# Fitting a nanobody to DNA polymerase III subunit theta

The starting design is a nanobody seated against a largely helical surface of DNA polymerase III subunit theta from Dickeya.

Target: MYNIAEKTEDERNKINVDLAASGVAYRERLNIPVIPKDIEEKQPEYLKTYFRERLEHYRQVSKTLPKADSPEYASMRDDVPPSK

Starting nanobody: QVQLQESGGGLVQAGGSLRLSCAGSGRTELIYIMAWFRQAPGKEREFVSSIHTALGIAVYRDSVKGRFTIARDNAANAVYLQMNSLKPEDTAVYYCAALTLTDSGWYWGQGTQVTVSS

Predicted structure:
Amino acid sequence: MYNIAEKTEDERNKINVDLAASGVAYRERLNIPVIPKDIEEKQPEYLKTYFRERLEHYRQVSKTLPKADSPEYASMRDDVPPSK
Amino acid sequence: QVQLQESGGGLVQAGGSLRLSCAGSGRTELIYIMAWFRQAPGKEREFVSSIHTALGIAVYRDSVKGRFTIARDNAANAVYLQMNSLKPEDTAVYYCAALTLTDSGWYWGQGTQVTVSS
Repeated sequence: MYNIAEKTEDERNKINVDLAASGVAYRERLNIPVIPKDIEEKQPEYLKTYFRERLEHYRQVSKTLPKADSPEYASMRDDVPPSK
Repeated sequence: QVQLQESGGGLVQAGGSLRLSCAGSGRTELIYIMAWFRQAPGKEREFVSSIHTALGIAVYRDSVKGRFTIARDNAANAVYLQMNSLKPEDTAVYYCAALTLTDSGWYWGQGTQVTVSS
């Protein structure tokens, strides 16, 4: 019979995989070095496909953050006063 | 499933400091990014800073880097924005925002006014 403790562990494992995938997407958006395959290899085997699916989801969501090379970041680095 | 409440805004002279707080409630364990945005009158809302809750990596718009610090209180499910060396250009309504593992859109607080006088 299905064990409640195993279900709780499975849910916790999925949350940890989601956090790992969201972390990769965050670093990618902000041009912070990351190798997605290295992160995937650290995930439980049965959740590696889940990791890849969630990574794509977080890549889409992260588009709501400024991209690292956006004019917002670049204009602020040139010592020129912010445009009005 | 998540509610955000800002506090700590006010009036301050240029060169001064303020600390904004954002308390989360509800399903806060699902939050993976906490962020601050701001909006001055007649301008579009702009990104200020974010932190990834698992990585602890913070990012800042260049104009506030070195002056503002975002920090997370793990025990209180809260985020703070320490704002130092404030300039009149920092005058805006500051919004706390969050992304969750289950939703694709931002949750927003109500905003807190920061006014920096010359």

Numbering is sequential along each chain, with no antibody scheme. The nanobody's CDR1 rests on target S22, Y26 and Y58, and CDR2 gathers around target Y26. CDR3 stretches from target D18 to L65, while the framework meets the loop around target P66. All structures and binding effects here are computed estimates that no experiment has tested.

Each design is made from, and compared with, the best so far, called the incumbent.

## CDR3 and CDR2 beside target D18 and Y26

Binder T102 in CDR3 has no stable contact with the target. What does T102R do?

Prediction: Predicted affinity rises, and this design becomes the incumbent. R102 forms a salt bridge with target D18 and hydrogen-bonds to target Y50 and, through its backbone, Y58. The long, positive side chain probably repays the loss of binder L101's backbone bonds to target R54 and Y58.

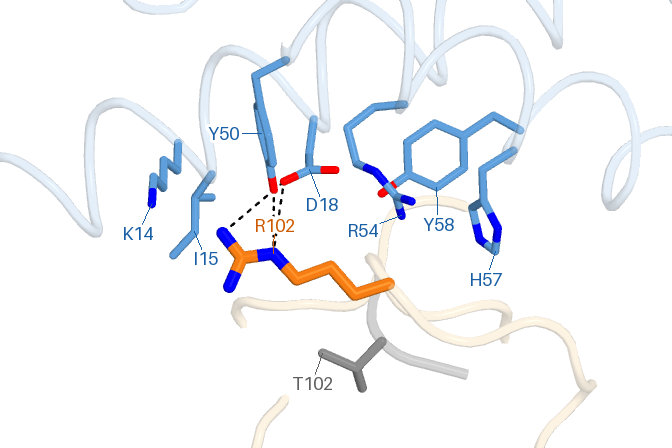
T102R near target D18, Y50 and Y58, with the old side chain gray, the new one orange and target residues blue. Only one of the repeated predictions is pictured each time, with dashes for its possible hydrogen bonds; the description keeps to bonds found in a majority of the models.

Binder A58 only grazes target Y26. How does A58T fare?

Prediction: Modelled affinity falls. Threonine grazes the same ring, so the contacts leave the loss unexplained.

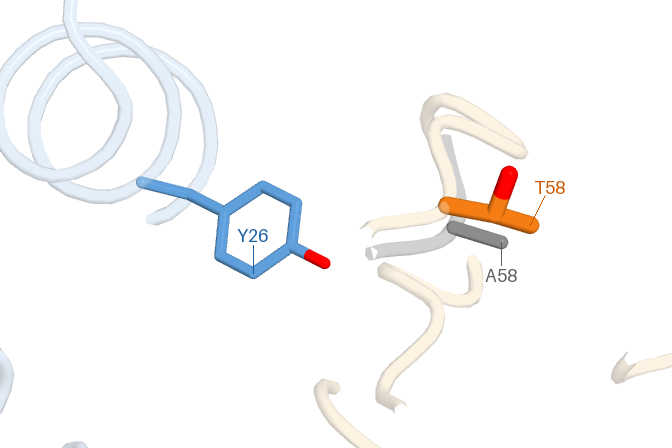
A58T beside target Y26.

Binder I57 lies against target Y26 and hydrogen-bonds to it through the backbone. What follows from I57S?

Prediction: Predicted affinity falls steeply. Serine keeps the backbone bond but loses the packing, suggesting that the ring needs a nonpolar neighbor.

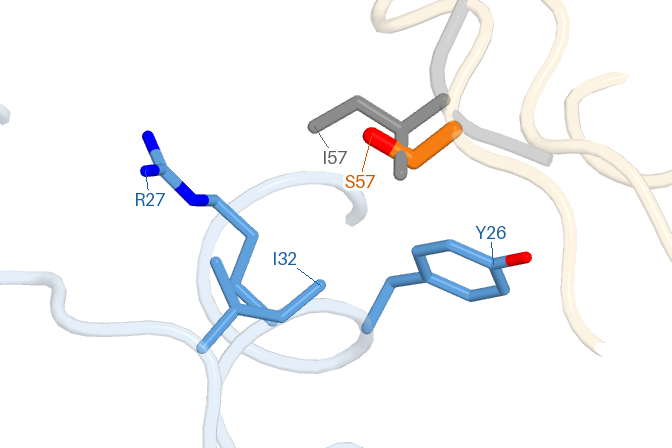
I57S with target Y26, R27 and I32.

## The helical face around target S22 and Y58

Binder Y32 rests on target S22 and Y58, and binder L99 on target V61. What happens with Y32N and L99F together?

Prediction: There is a large fall in predicted affinity, and the nanobody cannot be placed reliably. Losing a ring at 32 or crowding position 99 could each be responsible.

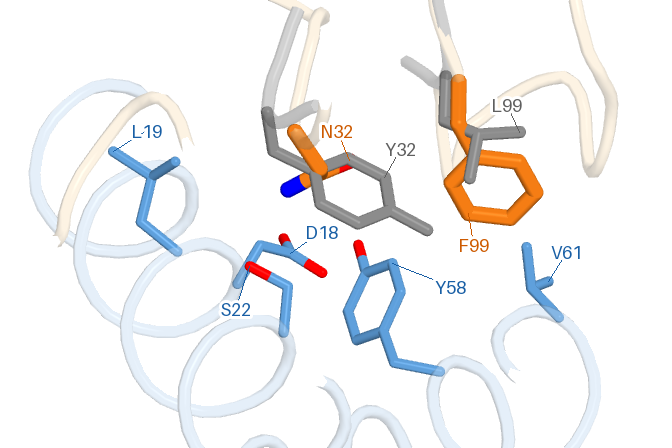
Y32N and L99F laid onto the earlier design's pose, near target S22, Y58 and V61.

Binder H52 sits against target G23 and Y26, hydrogen-bonding to target S22 and the G23 backbone. What is the effect of H52F?

Prediction: Computed affinity falls. Phenylalanine contacts target S22, G23 and Y26 but cannot supply histidine's hydrogen bonds, the likely cost. Binder L55 also loses its hold on target G23 and R27.

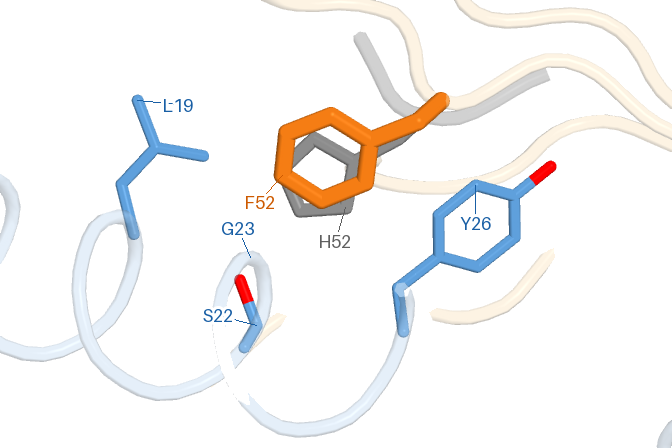
H52F among target S22, G23 and Y26.

Binder Y32 covers target S22 and Y58, while R102 engages target D18, Y50 and Y58. How does Y32K with R102G compare?

Prediction: Expected affinity falls sharply, and no dependable binding arrangement emerges. Removing either the aromatic ring or the salt bridge might explain it.

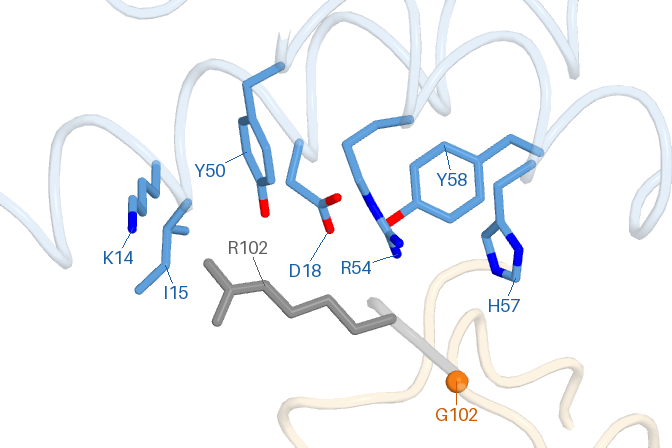
R102G near target D18, Y50 and Y58.

## CDR3 along target H57 to L65

Binder D103 makes a backbone hydrogen bond to target H57. Binder W106 lies on target T64 and L65 and hydrogen-bonds to T64. What comes of D103S with W106Y?

Prediction: Predicted affinity falls. S103 only brushes target H57, and Y106 holds target T64 but no longer L65. Binder R102 loses its bonds to target Y50 and Y58, although L101 regains its backbone bond to target R54. A disturbed CDR3 may be the cause, but neither mutation is isolated.

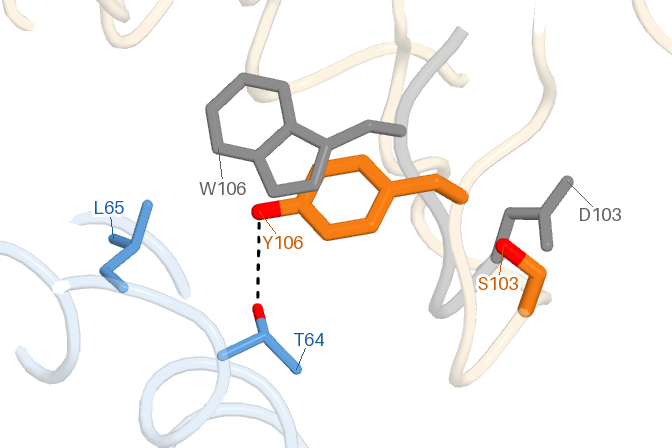
W106Y and D103S, with target T64 and L65.

Binder S104 skims target H57 and V61. Does S104N change anything?

Prediction: Affinity is predicted to fall. Asparagine makes the same faint contacts, which offer no explanation.

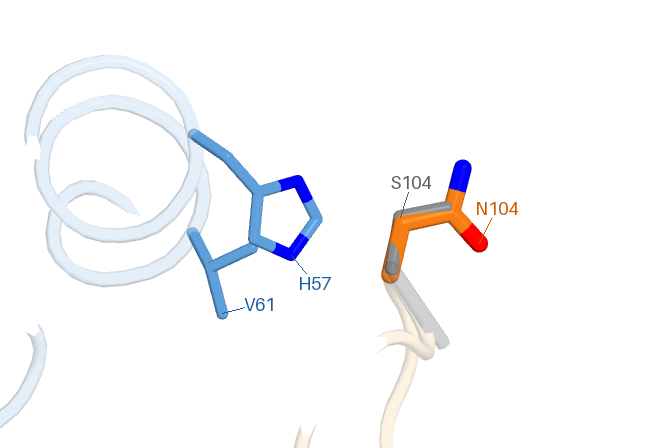
S104N beside target H57 and V61.

Binder R102 bonds to target D18, Y50 and Y58, and W106 rests on target T64 and L65. Where does R102N with W106Y lead?

Prediction: Modelled affinity falls a long way. The nanobody shifts, N102 finds no lasting partner, Y106 scarcely reaches target T64 and L65, and binder D103 loses its bond to target H57. Short, neutral asparagine probably cannot replace arginine, though Y106 may contribute.

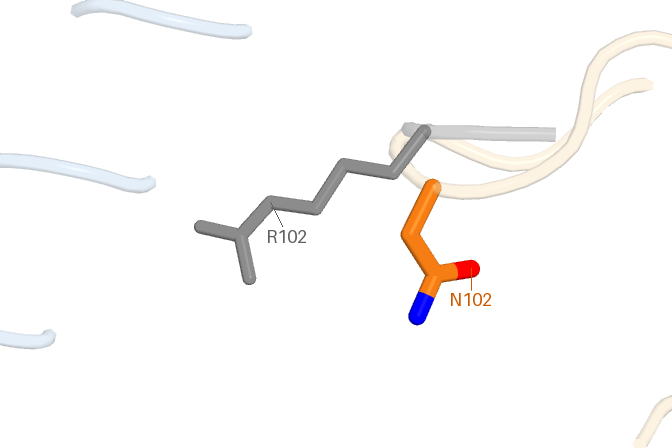
R102N, with the old binder laid onto the new pose and no target residue close enough to draw.

## CDR2 from target G23 to the P66 loop

Binder I57 meets target Y26 with both side chain and backbone. What does I57G do?

Prediction: Predicted affinity falls heavily. As with serine, the backbone bond survives and the packing goes, again pointing to a need for nonpolar bulk. Binder R102 also loses its bond to target Y50.

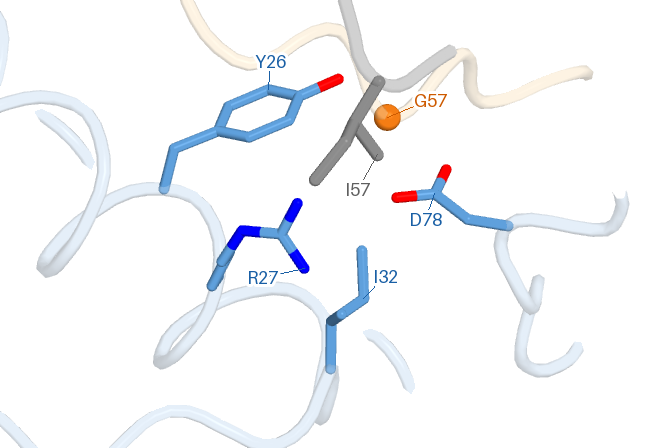
I57G with target Y26, R27, I32 and D78.

Binder H52 hydrogen-bonds to target S22 and G23 and leans on Y26. How does H52Q fare?

Prediction: Computed affinity falls steeply. Glutamine just grazes target G23, binder L55 slips off that residue, and binder R102 loses its bond to target Y50. Taken with H52F, this suggests that the site wants a ring and polar atoms together.

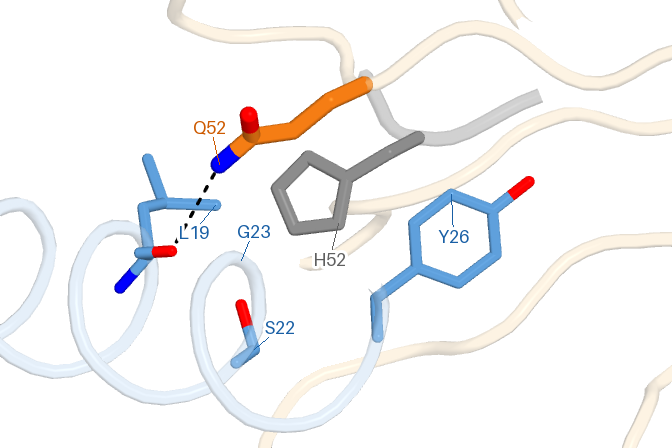
H52Q among target S22, G23 and Y26.

Binder V59 contacts target L30 and Y73, and the D103 backbone bonds to target H57. What results from V59H with D103E?

Prediction: Predicted affinity rises, and both mutations join the incumbent. H59 rests on target L30 and A68 and hydrogen-bonds to the target P66 backbone, while E103 keeps the existing bond. Binder F47 and A54 lose contact with target Y73 and L19, respectively. Histidine's reach into the loop may explain the gain, but its share cannot be separated from glutamate's.

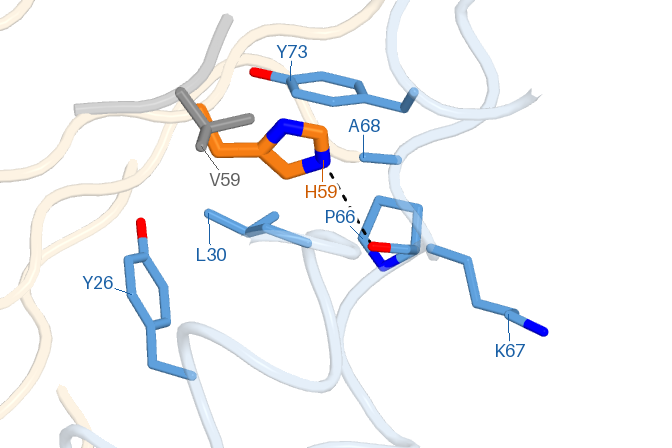
V59H near target L30, P66, A68 and Y73.

Binder L55 lies across target G23 and R27. What about L55T?

Prediction: Expected affinity is essentially unchanged, so the incumbent stays. Threonine only brushes target G23, and binder D62 nears the like-charged target D69. New packing of binder H52 on target S22 and A54 on target L19 may compensate.

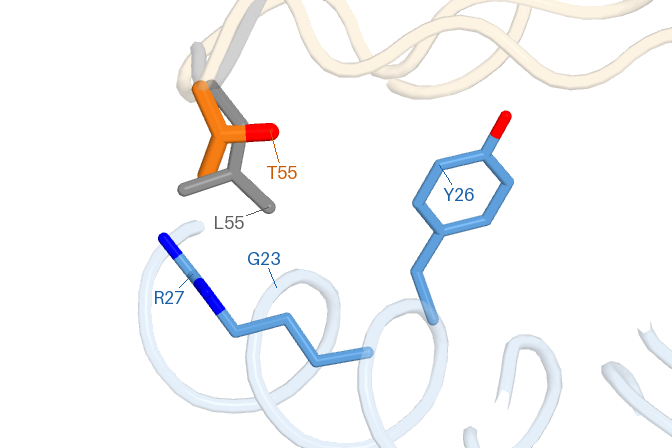
L55T beside target G23, Y26 and R27.

## The CDRs across target Y26, Y58 and V61

Binder Y32 touches target S22 and Y58. Binder R102 now pairs with target E11 as well as D18, and still bonds to Y50 and Y58. What do Y32V and R102N do?

Prediction: Modelled affinity falls sharply. V32 contacts target L19 and S22, but N102 holds nothing consistently. Binder L101 loses its packing on target L19 and Y58, and E103 its bond to target H57, despite gains elsewhere. The missing salt bridges and smaller side chain at 32 may both matter.

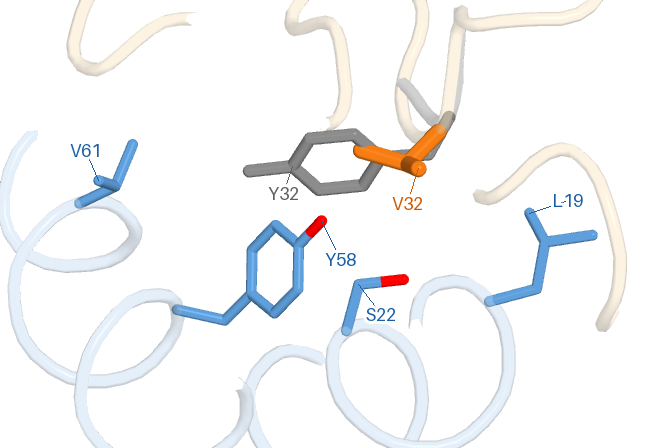
Y32V with target L19, S22, Y58 and V61.

Binder I51 hardly reaches target Y26. How does I51M compare?

Prediction: Predicted affinity holds about level, and I51 stays. Methionine is similarly marginal, so this side chain probably contributes little at the interface.

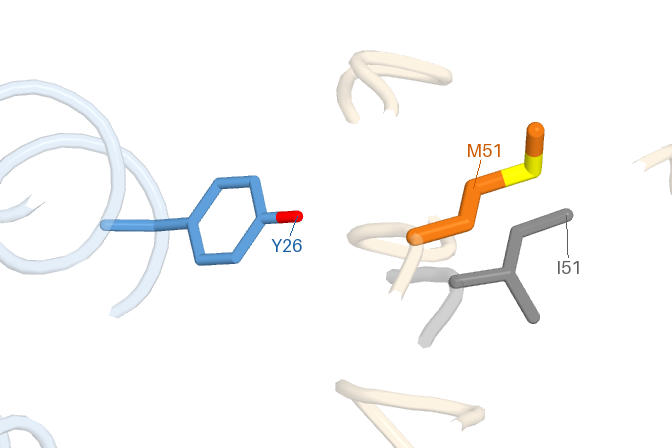
I51M beside target Y26.

Binder Y32 sits on target S22 and Y58, and W106 on target T64 and L65. What follows from Y32W with W106Y?

Prediction: Computed affinity rises, making this the incumbent. W32 keeps tyrosine's partners and adds target V61, while Y106 retains packing and a hydrogen bond with target T64. Binder I33 takes over contact with target L65, and H59 settles against target P66. The broader ring at 32 plausibly helps, though neither mutation is tested alone.

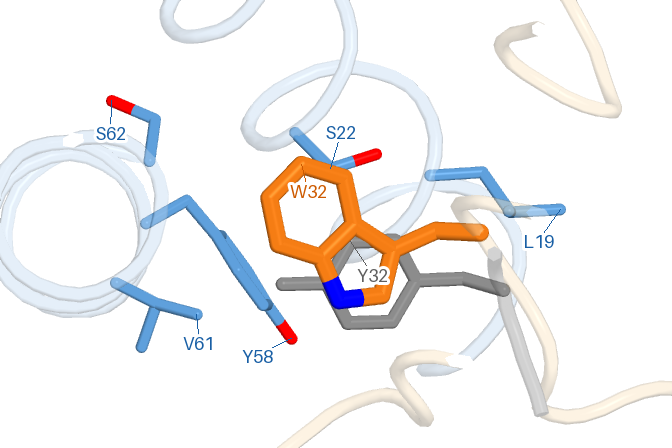
Y32W among target S22, Y58 and V61.

Binder I57 contacts target Y26 and I32, while S104 skims target H57 and V61. What is the effect of I57S with S104I?

Prediction: Predicted affinity falls. S57 still touches target Y26 but loses the backbone bond and the contact with target I32. I104 gains packing on target V61, apparently too little to compensate.

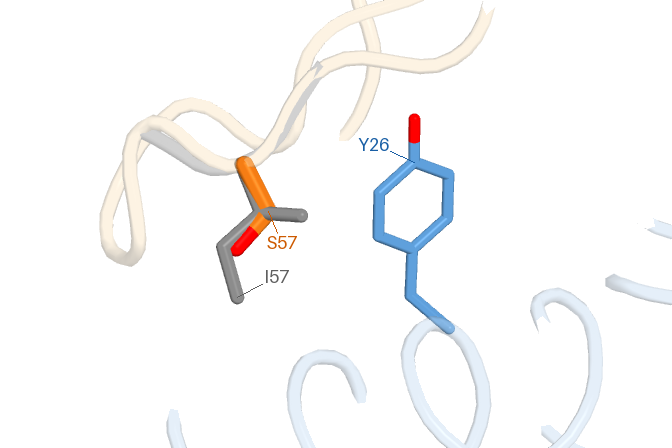
I57S beside target Y26, with the old binder laid onto the new pose.

Binder W32 spans target S22, Y58 and V61, and A58 grazes target Y26 and L30. How does W32Y with A58T fare?

Prediction: Affinity is expected to fall. Y32 lacks the contact with target V61, binder I33 leaves target L65, and T58 remains peripheral. This fits a preference for tryptophan, but A58T was also unfavorable alone.

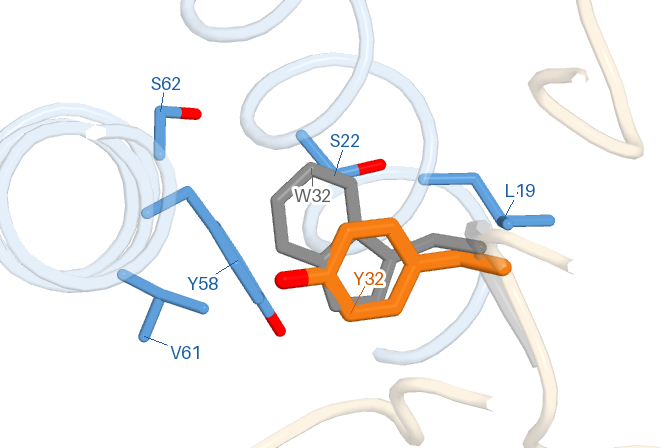
W32Y with target S22, Y58 and V61.

## The whole interface

The best design carries Y32W, V59H, T102R, D103E and W106Y. Its predicted affinity is far above the starting design's, and its interface is modelled with confidence.

Best nanobody: QVQLQESGGGLVQAGGSLRLSCAGSGRTELIWIMAWFRQAPGKEREFVSSIHTALGIAHYRDSVKGRFTIARDNAANAVYLQMNSLKPEDTAVYYCAALTLRESGYYWGQGTQVTVSS

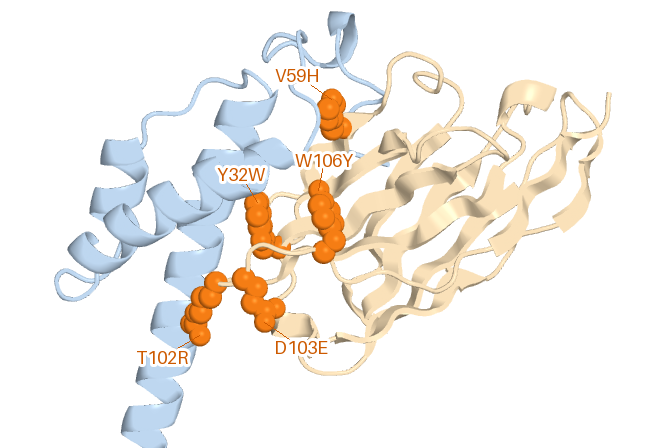
The final complex, with the target pale blue, the binder pale orange and side chains that differ from the start as orange spheres.

The predictions favor a long, positive arginine at binder 102, facing target E11 and D18. They also favor histidine's polar ring at binder 52 against target S22 and G23, and nonpolar isoleucine at binder 57 against target Y26. With support only from paired mutations, they favor a broad aromatic at binder 32 and histidine at 59, alongside Y106 and E103.

Binder positions 51 and 55 tolerate the replacements tried. The binder changes to avoid, by these predictions, are shrinking 57, replacing H52 or R102, giving up the ring at 32, and introducing A58T or S104N.